Fitting a nanobody to a helix and a strand of an ACT domain protein

How does a binder cover greasy side chains while also satisfying the charges and hydrogen-bonding groups right beside them? That is the problem posed by this site on an ACT domain-containing protein from Desulfosarcina ovata. A helix mixes leucine, isoleucine and alanine with lysine and asparagine, and a neighboring strand offers backbone groups that can take hydrogen bonds. Every structure and outcome here is computed, with binding judged from a predicted interface and never measured.

The target sequence is: MTLNLKLLPDHLAVCRLPAKRAVPAWALSGTLHAIVWTTEETSIVCQAADVPEDVRAERGWRALAIDGPLDFALTGILVKIAQPLSDAGIPIFALSTFDTDYVLVKDSNLKRAINALAEAGHHVQSIP

The starting binder, a nanobody of 112 residues, is: EVQLVESGGGLVQAGGSLRLSCVASGITLEDEIMAWYRQPPGNERDWVATIVDKNLFYADSVKGRFTVSRDNAKNTLYLQMNSLEPEDTATYYCWDALRKIWGQGTLVTVSS

Modelled complex:
């Protein structure tokens, strides 16, 4: 099954804050931002440039968005993207929304990631 | 430091062909993720095509009519446009997705 993906323009960071932290204002910009609260942490995906220097973060992420909306009854959609990347030895950070899935890769791996997805039969367009 | 310069636009009859060029300086195109975009008058920029190494991706609206190629020796990206229609009228831009850099654009007008 061919999936259509969009390479988003955002340069993202994955940040860690202590559990139960209020949403910081710096986390709310960009095309894609996400906050997940657990009992253990507050995990944030947002524009890397907005993240304060003293915040624990992994920078240098780019996002590939699977074209949606995806039906909730579908299975294996994320796996169709993750498996070729895993086979190519490319670490990912994944997140899901109501409409679709996003797979983040480091910018240093981005070209290799797109090539692996193309060889698996997937389609990629770049978004400015 | 990095520049992308498009050329080859002009006026052409429907059904005709044009080849656009994008000459790069300050980078090696072979190492980049390159794309063509177009902006029809009064509209937003639309994706046309992407090239990564030997992998080519096309928008459905141009598939089979447009071809992207790259001449590494000239550090130049090409867009061959065949079977042109008036709805292909737009300013065409090359785009470097890794560096987020646009060229200046070249205007293509397709007359009926």
């Amino acid at each position: 099954m061919t999936l259509n993906l969009k390479l988003l323009p955002d340069h993202l960071a994955v940040c860690r804050l202590p559990a139960k932290r209020a949403v910081p204002a710096w986390a709310l910009s960009g095309t894609l931002h996400a906050i997940v609260w657990t009992t253990e942490e507050t995990s944030i995906v947002c524009q890397a440039a907005d993240v304060p220097e003293d915040v624990r973060a992994e920078r240098g992420w780019r996002a590939l968005a699977i074209d949606g909306p995806l039906d909730f009854a579908l299975t294996g959609i994320l796996v169709k993207i993750a498996q070729p990347l895993s086979d190519a030895g490319i670490p990912i950070f994944a997140l899901s929304t109501f409409d679709t899935d996003y797979v983040l890769v480091k910018d240093s791996n981005l070209k290799r990631a797109i090539n692996a997805l193309a060889e698996a039969g997937h389609h990629v367009q770049s978004i400015p | 430091e990095v520049q992308l310069v498009e050329s080859g636009g002009g006026l052409v009859q429907a059904g005709g062909s044009l080849r656009l060029s994008c000459v790069a300086s300050g980078i090696t195109l072979e190492d980049e993720i390159m794309a063509w975009y177009r902006q029809p008058p009064g509209n937003e920029r639309d994706w046309v095509a992407t090239i990564v190494d030997k992998n080519l991706f096309y928008a459905d609206s141009v598939k089979g009519r447009f071809t992207v190629s790259r001449d590494n020796a000239k550090n130049t990206l090409y867009l061959q446009m065949n079977s042109l229609e008036p709805e292909d009228t737009a300013t065409y831009y090359c785009w470097d997705a890794l560096r987020k850099i646009w060229g200046q654009g070249t205007l293509v007008t397709v007359s009926s």

Residues are numbered sequentially along each chain, without an antibody numbering scheme. In the starting model, the binder's Ile33, Val52, Asp53 and Asn55 meet the target helix between Leu110 and Ala118, and its Phe57 spans helix and strand. The binder's Trp47, Tyr58, Tyr37, Trp95 and Trp102 follow the target's final stretch, from His123 to Pro128. Each mutant carries one edit to the binder and is compared with the best design so far.

Does Val52 to Leu cost us anything in binding to the target? Yes, a great deal of binding is predicted to be lost. Val52, in CDR2, rests against the target's Lys111 and Ile114, whereas the leucine mutant cannot be placed on the target with confidence. Leucine is just as greasy but reaches farther, which suggests that there is little spare room against the helix. Valine stays.

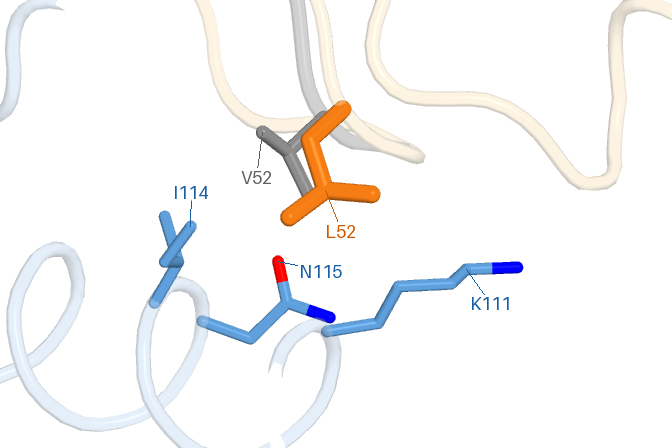
Val52 to Leu beside the target's Lys111, Ile114 and Asn115, with the old side chain in gray, the new one in orange and target residues in blue. In every panel, a dashed line is a polar contact in that particular model; the description keeps to bonds found in a majority of the models.

Is the Leu56 to Ile mutant likely to gain or lose affinity? It is likely to gain, according to the prediction. Neither side chain at this CDR2 position makes steady contact with the target. The difference appears at the binder's Thr50, which gains hydrogen bonds to both the backbone and the side chain of the target's Ser126. Isoleucine branches close to the backbone and may settle CDR2 into a slightly different shape, though the contacts do not show how. Ile56 is carried forward.

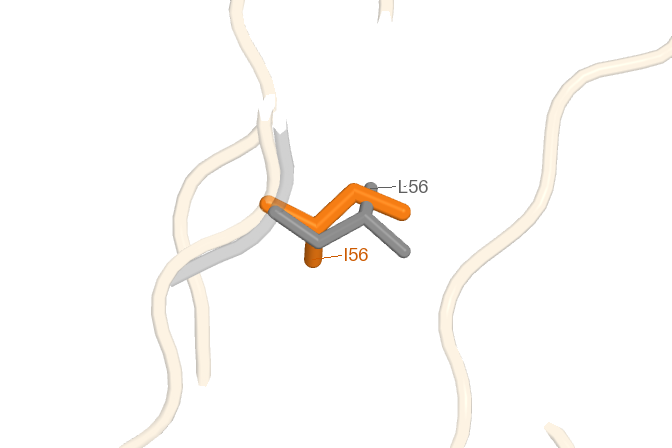
Leu56 to Ile, with no target residue close enough to be drawn.

Would the binder bind better or worse after Ile33 to Arg? Much worse, the model says. Ile33, in CDR1, lies against the target's Leu110 and Lys111, and with arginine no reliable arrangement of the complex emerges. A long, positively charged side chain is probably a poor substitute for a compact hydrocarbon next to a leucine and a lysine. We keep isoleucine.

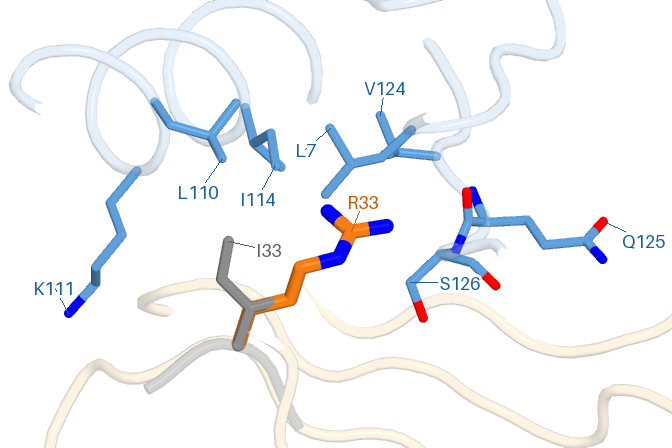
Ile33 to Arg, laid onto the earlier design's pose, with target residues including Leu110, Lys111 and Ile114.

Is Tyr58 to Ile deleterious to binding? Yes, it is predicted to be. This CDR2 residue hydrogen bonds to the target's His123 through its backbone, and isoleucine keeps that bond. However, the binder's Thr50 loses its bond to the backbone of the target's Ser126. The tyrosine side chain may help hold this part of the binder in shape, so it remains.

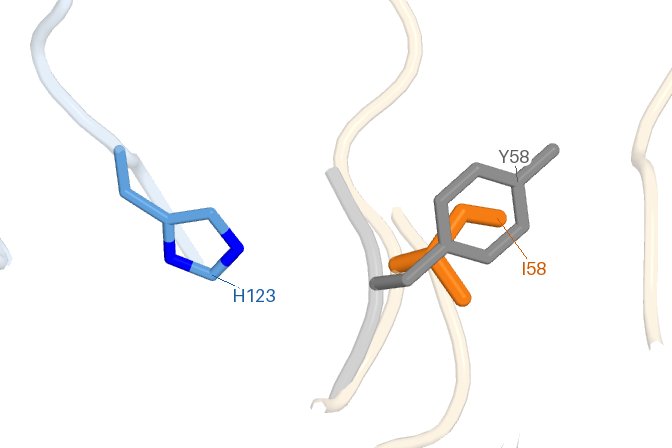
Tyr58 to Ile next to the target's His123.

Does Phe57 to Tyr cost us any binding? Yes, the computed loss is large. Phe57, in CDR2, touches the target's Ile114 and Ala118 on the helix and His123 and Val124 on the strand. Adding a single hydroxyl leaves the model unsure where the binder sits. The likely reading is that this largely nonpolar groove fits phenylalanine closely, with neither room nor a partner for the extra polar group. The edit is dropped.

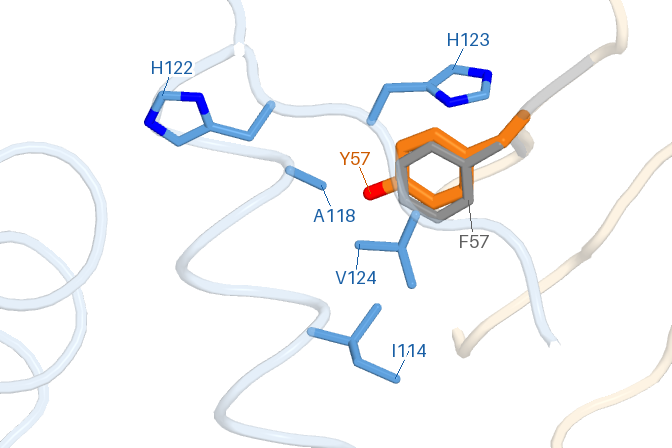
Phe57 to Tyr, laid onto the earlier design's pose, among the target's Ile114, Ala118, His122, His123 and Val124.

Is the Thr50 to Val mutant likely to gain or lose affinity? It is expected to lose heavily. Thr50, in CDR2, hydrogen bonds to the backbone and side chain of the target's Ser126, while the valine mutant has no dependable bound position. Valine has almost the same shape as threonine, with a methyl in place of the hydroxyl. The comparison therefore points to the hydroxyl as the part that matters, and threonine stays.

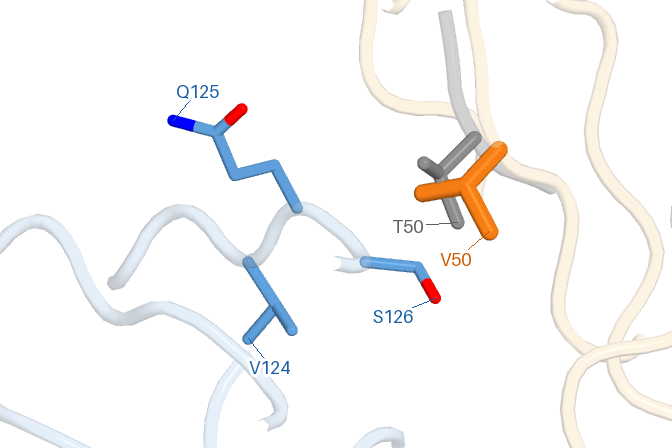
Thr50 to Val beside the target's Val124, Gln125 and Ser126.

Would the binder bind better or worse after Ile33 to Val? Worse, going by the prediction. Valine touches the target's Ile114, but gives up the contacts that isoleucine makes with Leu110 and Lys111. It keeps the greasy character and is one carbon shorter, so this position seems to need reach as well as hydrophobicity. Ile33 is retained.

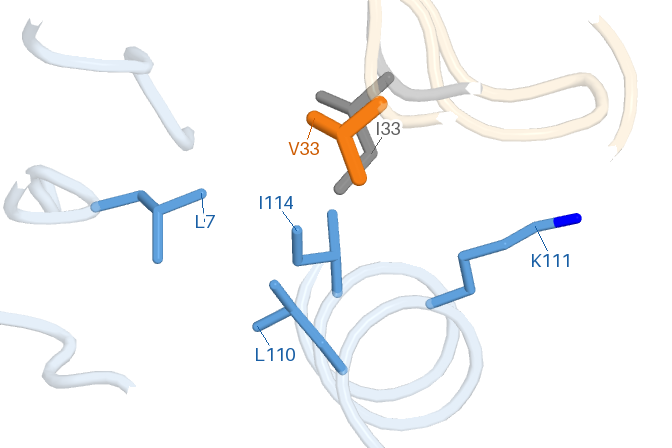
Ile33 to Val near the target's Leu7, Leu110, Lys111 and Ile114.

Is Ile33 to Pro deleterious? Yes, and severely so in the model. Where isoleucine leans on the target's Leu110 and Lys111, proline yields no trustworthy complex. Its ring folds back onto the backbone, shortening its reach, removing an amide hydrogen and restricting the chain. Any of these could disturb the way CDR1 meets the helix, and the edit is set aside.

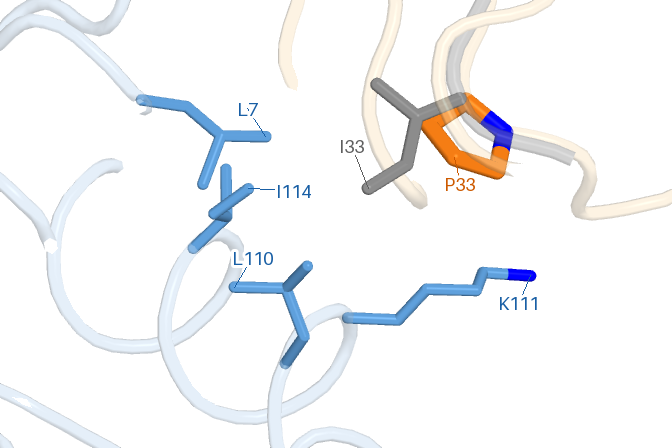
Ile33 to Pro, laid onto the earlier design's pose, near the target's Leu7, Leu110, Lys111 and Ile114.

Does Phe57 to His cost us anything? Yes, predicted binding falls sharply. The fit of phenylalanine against the target's Ile114, Ala118, His123 and Val124 gives way to an uncertain placement of the whole binder. Histidine is flat and aromatic, but also smaller and more polar. Together with the tyrosine result, this suggests that an aromatic ring alone does not satisfy the groove. Phenylalanine stays.

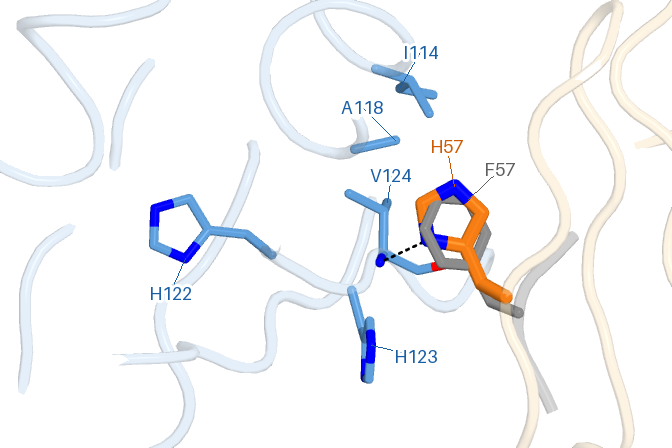
Phe57 to His among the target's Ile114, Ala118, His122, His123 and Val124.

Is the Tyr58 to Thr mutant likely to gain or lose affinity? It is predicted to lose. The backbone hydrogen bond to the target's His123 survives, and the contacts do not explain the decline. Both replacements for tyrosine are smaller and branch near the backbone, so its ring may have a supporting role that neither can fill. We keep Tyr58.

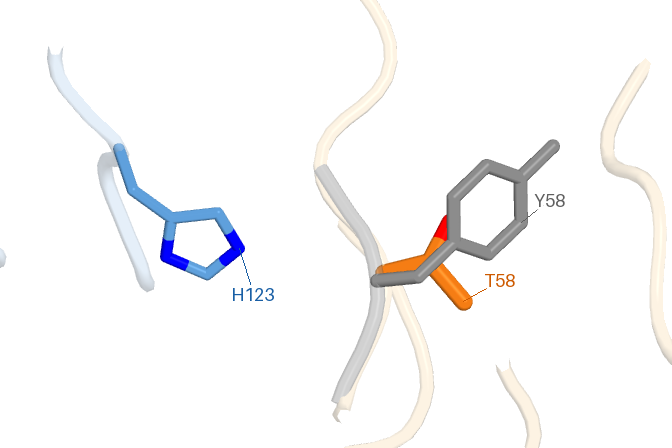
Tyr58 to Thr next to the target's His123.

Would the binder bind better or worse after Thr28 to Asp? Neither, as the modelled binding is about the same. This CDR1 position has no lasting contact with the target before or after the edit. The new negative charge presumably faces solvent, where it makes little difference, and the edit is not carried forward.

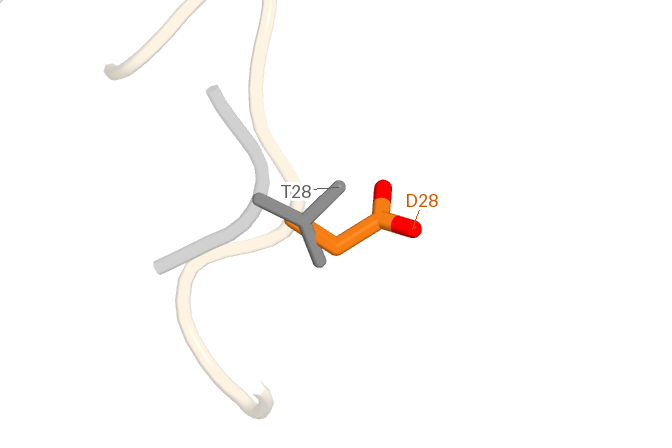
Thr28 to Asp, with no target residue near enough to be shown.

Is Lys100 to Asp deleterious? No, it is predicted to be advantageous. In the best design so far, Lys100 in CDR3 only grazes the target's Pro9 and His11, and aspartate makes no consistent contact at all. Meanwhile the binder's Trp95 gains packing against the target's Ser126 and Ile127. Shortening the side chain or reversing its charge may let CDR3 sit more closely on the end of the target chain. Asp100 is carried forward.

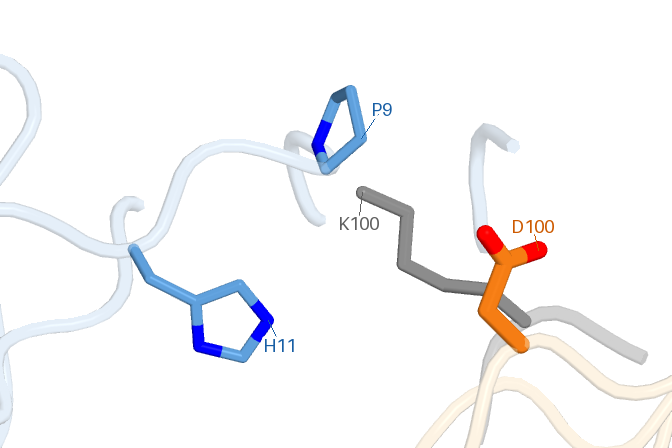
Lys100 to Asp with the target's Pro9 and His11.

Does Asp53 to Tyr cost us any binding? Yes, the predicted cost is steep. Asp53, in CDR2, forms a salt bridge with the target's Lys111 and a hydrogen bond with Asn115, whereas tyrosine merely brushes both. The binder also loses the bond from its Glu30 backbone to the target's Lys111, and the bonds from its Thr50 to the target's Ser126. A bulky, neutral ring cannot replace the charge pairing and appears to unsettle the wider interface. Aspartate stays.

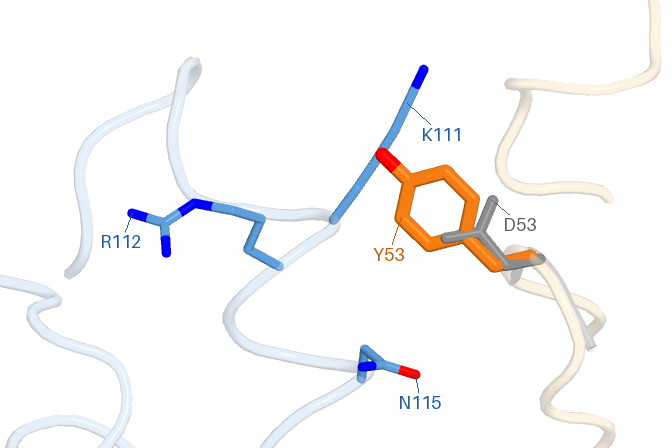
Asp53 to Tyr beside the target's Lys111, Arg112 and Asn115.

Is the Asp31 to Ala mutant likely to gain or lose affinity? Likely neither, since computed affinity roughly holds. Asp31, in CDR1, hydrogen bonds to the target's Lys111 through its backbone, and alanine keeps only a faint contact. Unlike Asp53, this aspartate makes no salt bridge with the lysine, which may be why it is easier to spare. With nothing gained, we keep Asp31.

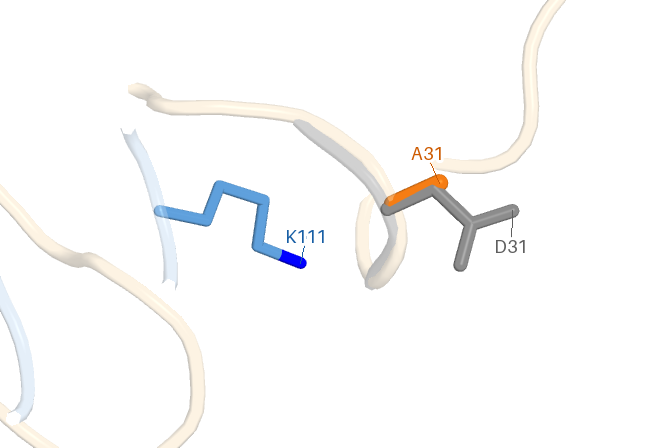
Asp31 to Ala next to the target's Lys111.

Would the binder bind better or worse after Phe57 to Leu? Far worse, by the prediction. Leucine still touches the target's His123, but loses Ile114, Ala118 and Val124. The binder's Trp47 and Tyr58 also lose their contacts with that histidine, and its Thr50 loses the bond to the target's Ser126 backbone. Greasiness alone seems insufficient, and all the replacements point to a need for a broad ring that is also nonpolar. Phe57 remains.

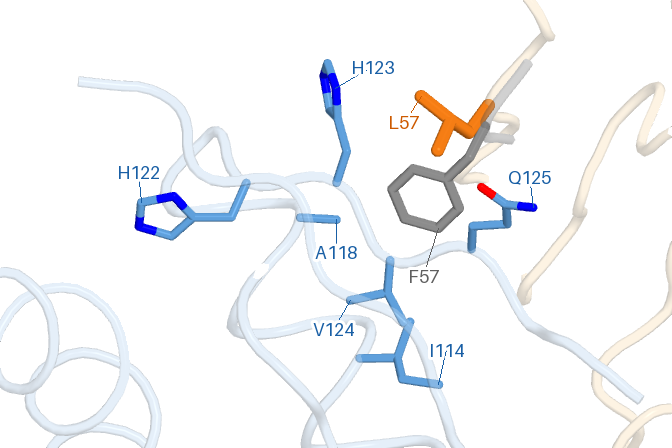
Phe57 to Leu with the target's Ile114, Ala118 and His122 through Gln125.

Is Ala97 to Ser deleterious? No, the model finds it advantageous. At this stage Ala97, in CDR3, makes only glancing contact with the target's Arg62 and Ser126. Serine adds a hydroxyl with little extra bulk and forms a hydrogen bond to Ser126, which plausibly accounts for the gain. Ser97 is carried forward.

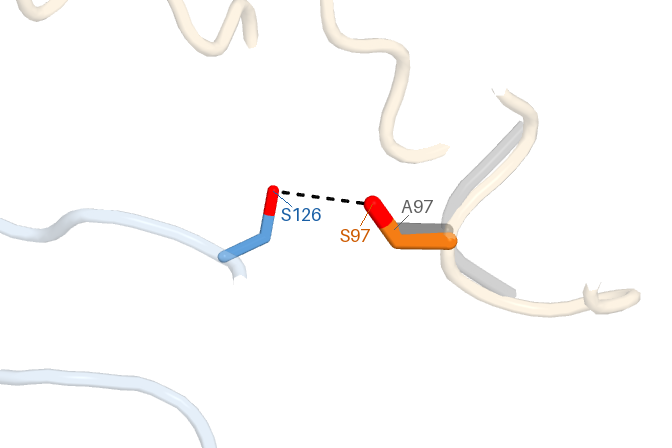
Ala97 to Ser beside the target's Ser126.

The best design overall combines Leu56 to Ile, Lys100 to Asp and Ala97 to Ser. Its interface is modelled with confidence, and it is predicted to bind far better than the starting design.

Its sequence is: EVQLVESGGGLVQAGGSLRLSCVASGITLEDEIMAWYRQPPGNERDWVATIVDKNIFYADSVKGRFTVSRDNAKNTLYLQMNSLEPEDTATYYCWDSLRDIWGQGTLVTVSS

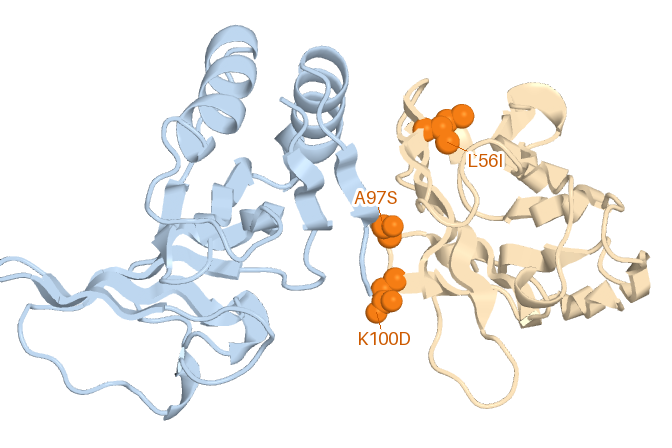
The whole final complex, with the target in pale blue, the binder in pale orange and the side chains that differ from the start as orange spheres.

So what does this target want from a binder? Along the target helix, the predictions favor closely sized hydrocarbons, with the binder's Ile33 on Leu110 and Lys111 and its Val52 on Lys111 and Ile114. They favor a short acidic side chain at binder position 53 to pair with the target's Lys111 and Asn115, and phenylalanine at 57 to bridge helix and strand.

Along the target strand, they favor small hydroxyl side chains at binder positions 50 and 97, both bonding to Ser126, and tyrosine at 58. The binder's Tyr37, Trp47, Trp95 and Trp102 cover the target's final stretch in the model, though their importance is untested. Ile56 and Asp100 appear to help indirectly, while positions 28 and 31 tolerate the edits tried.

The predictions argue against a longer side chain at 52, a shorter or positively charged one at 33, and a polar ring or a leucine at 57. They also argue against giving up the hydroxyl at 50, the aspartate at 53 or the ring at 58.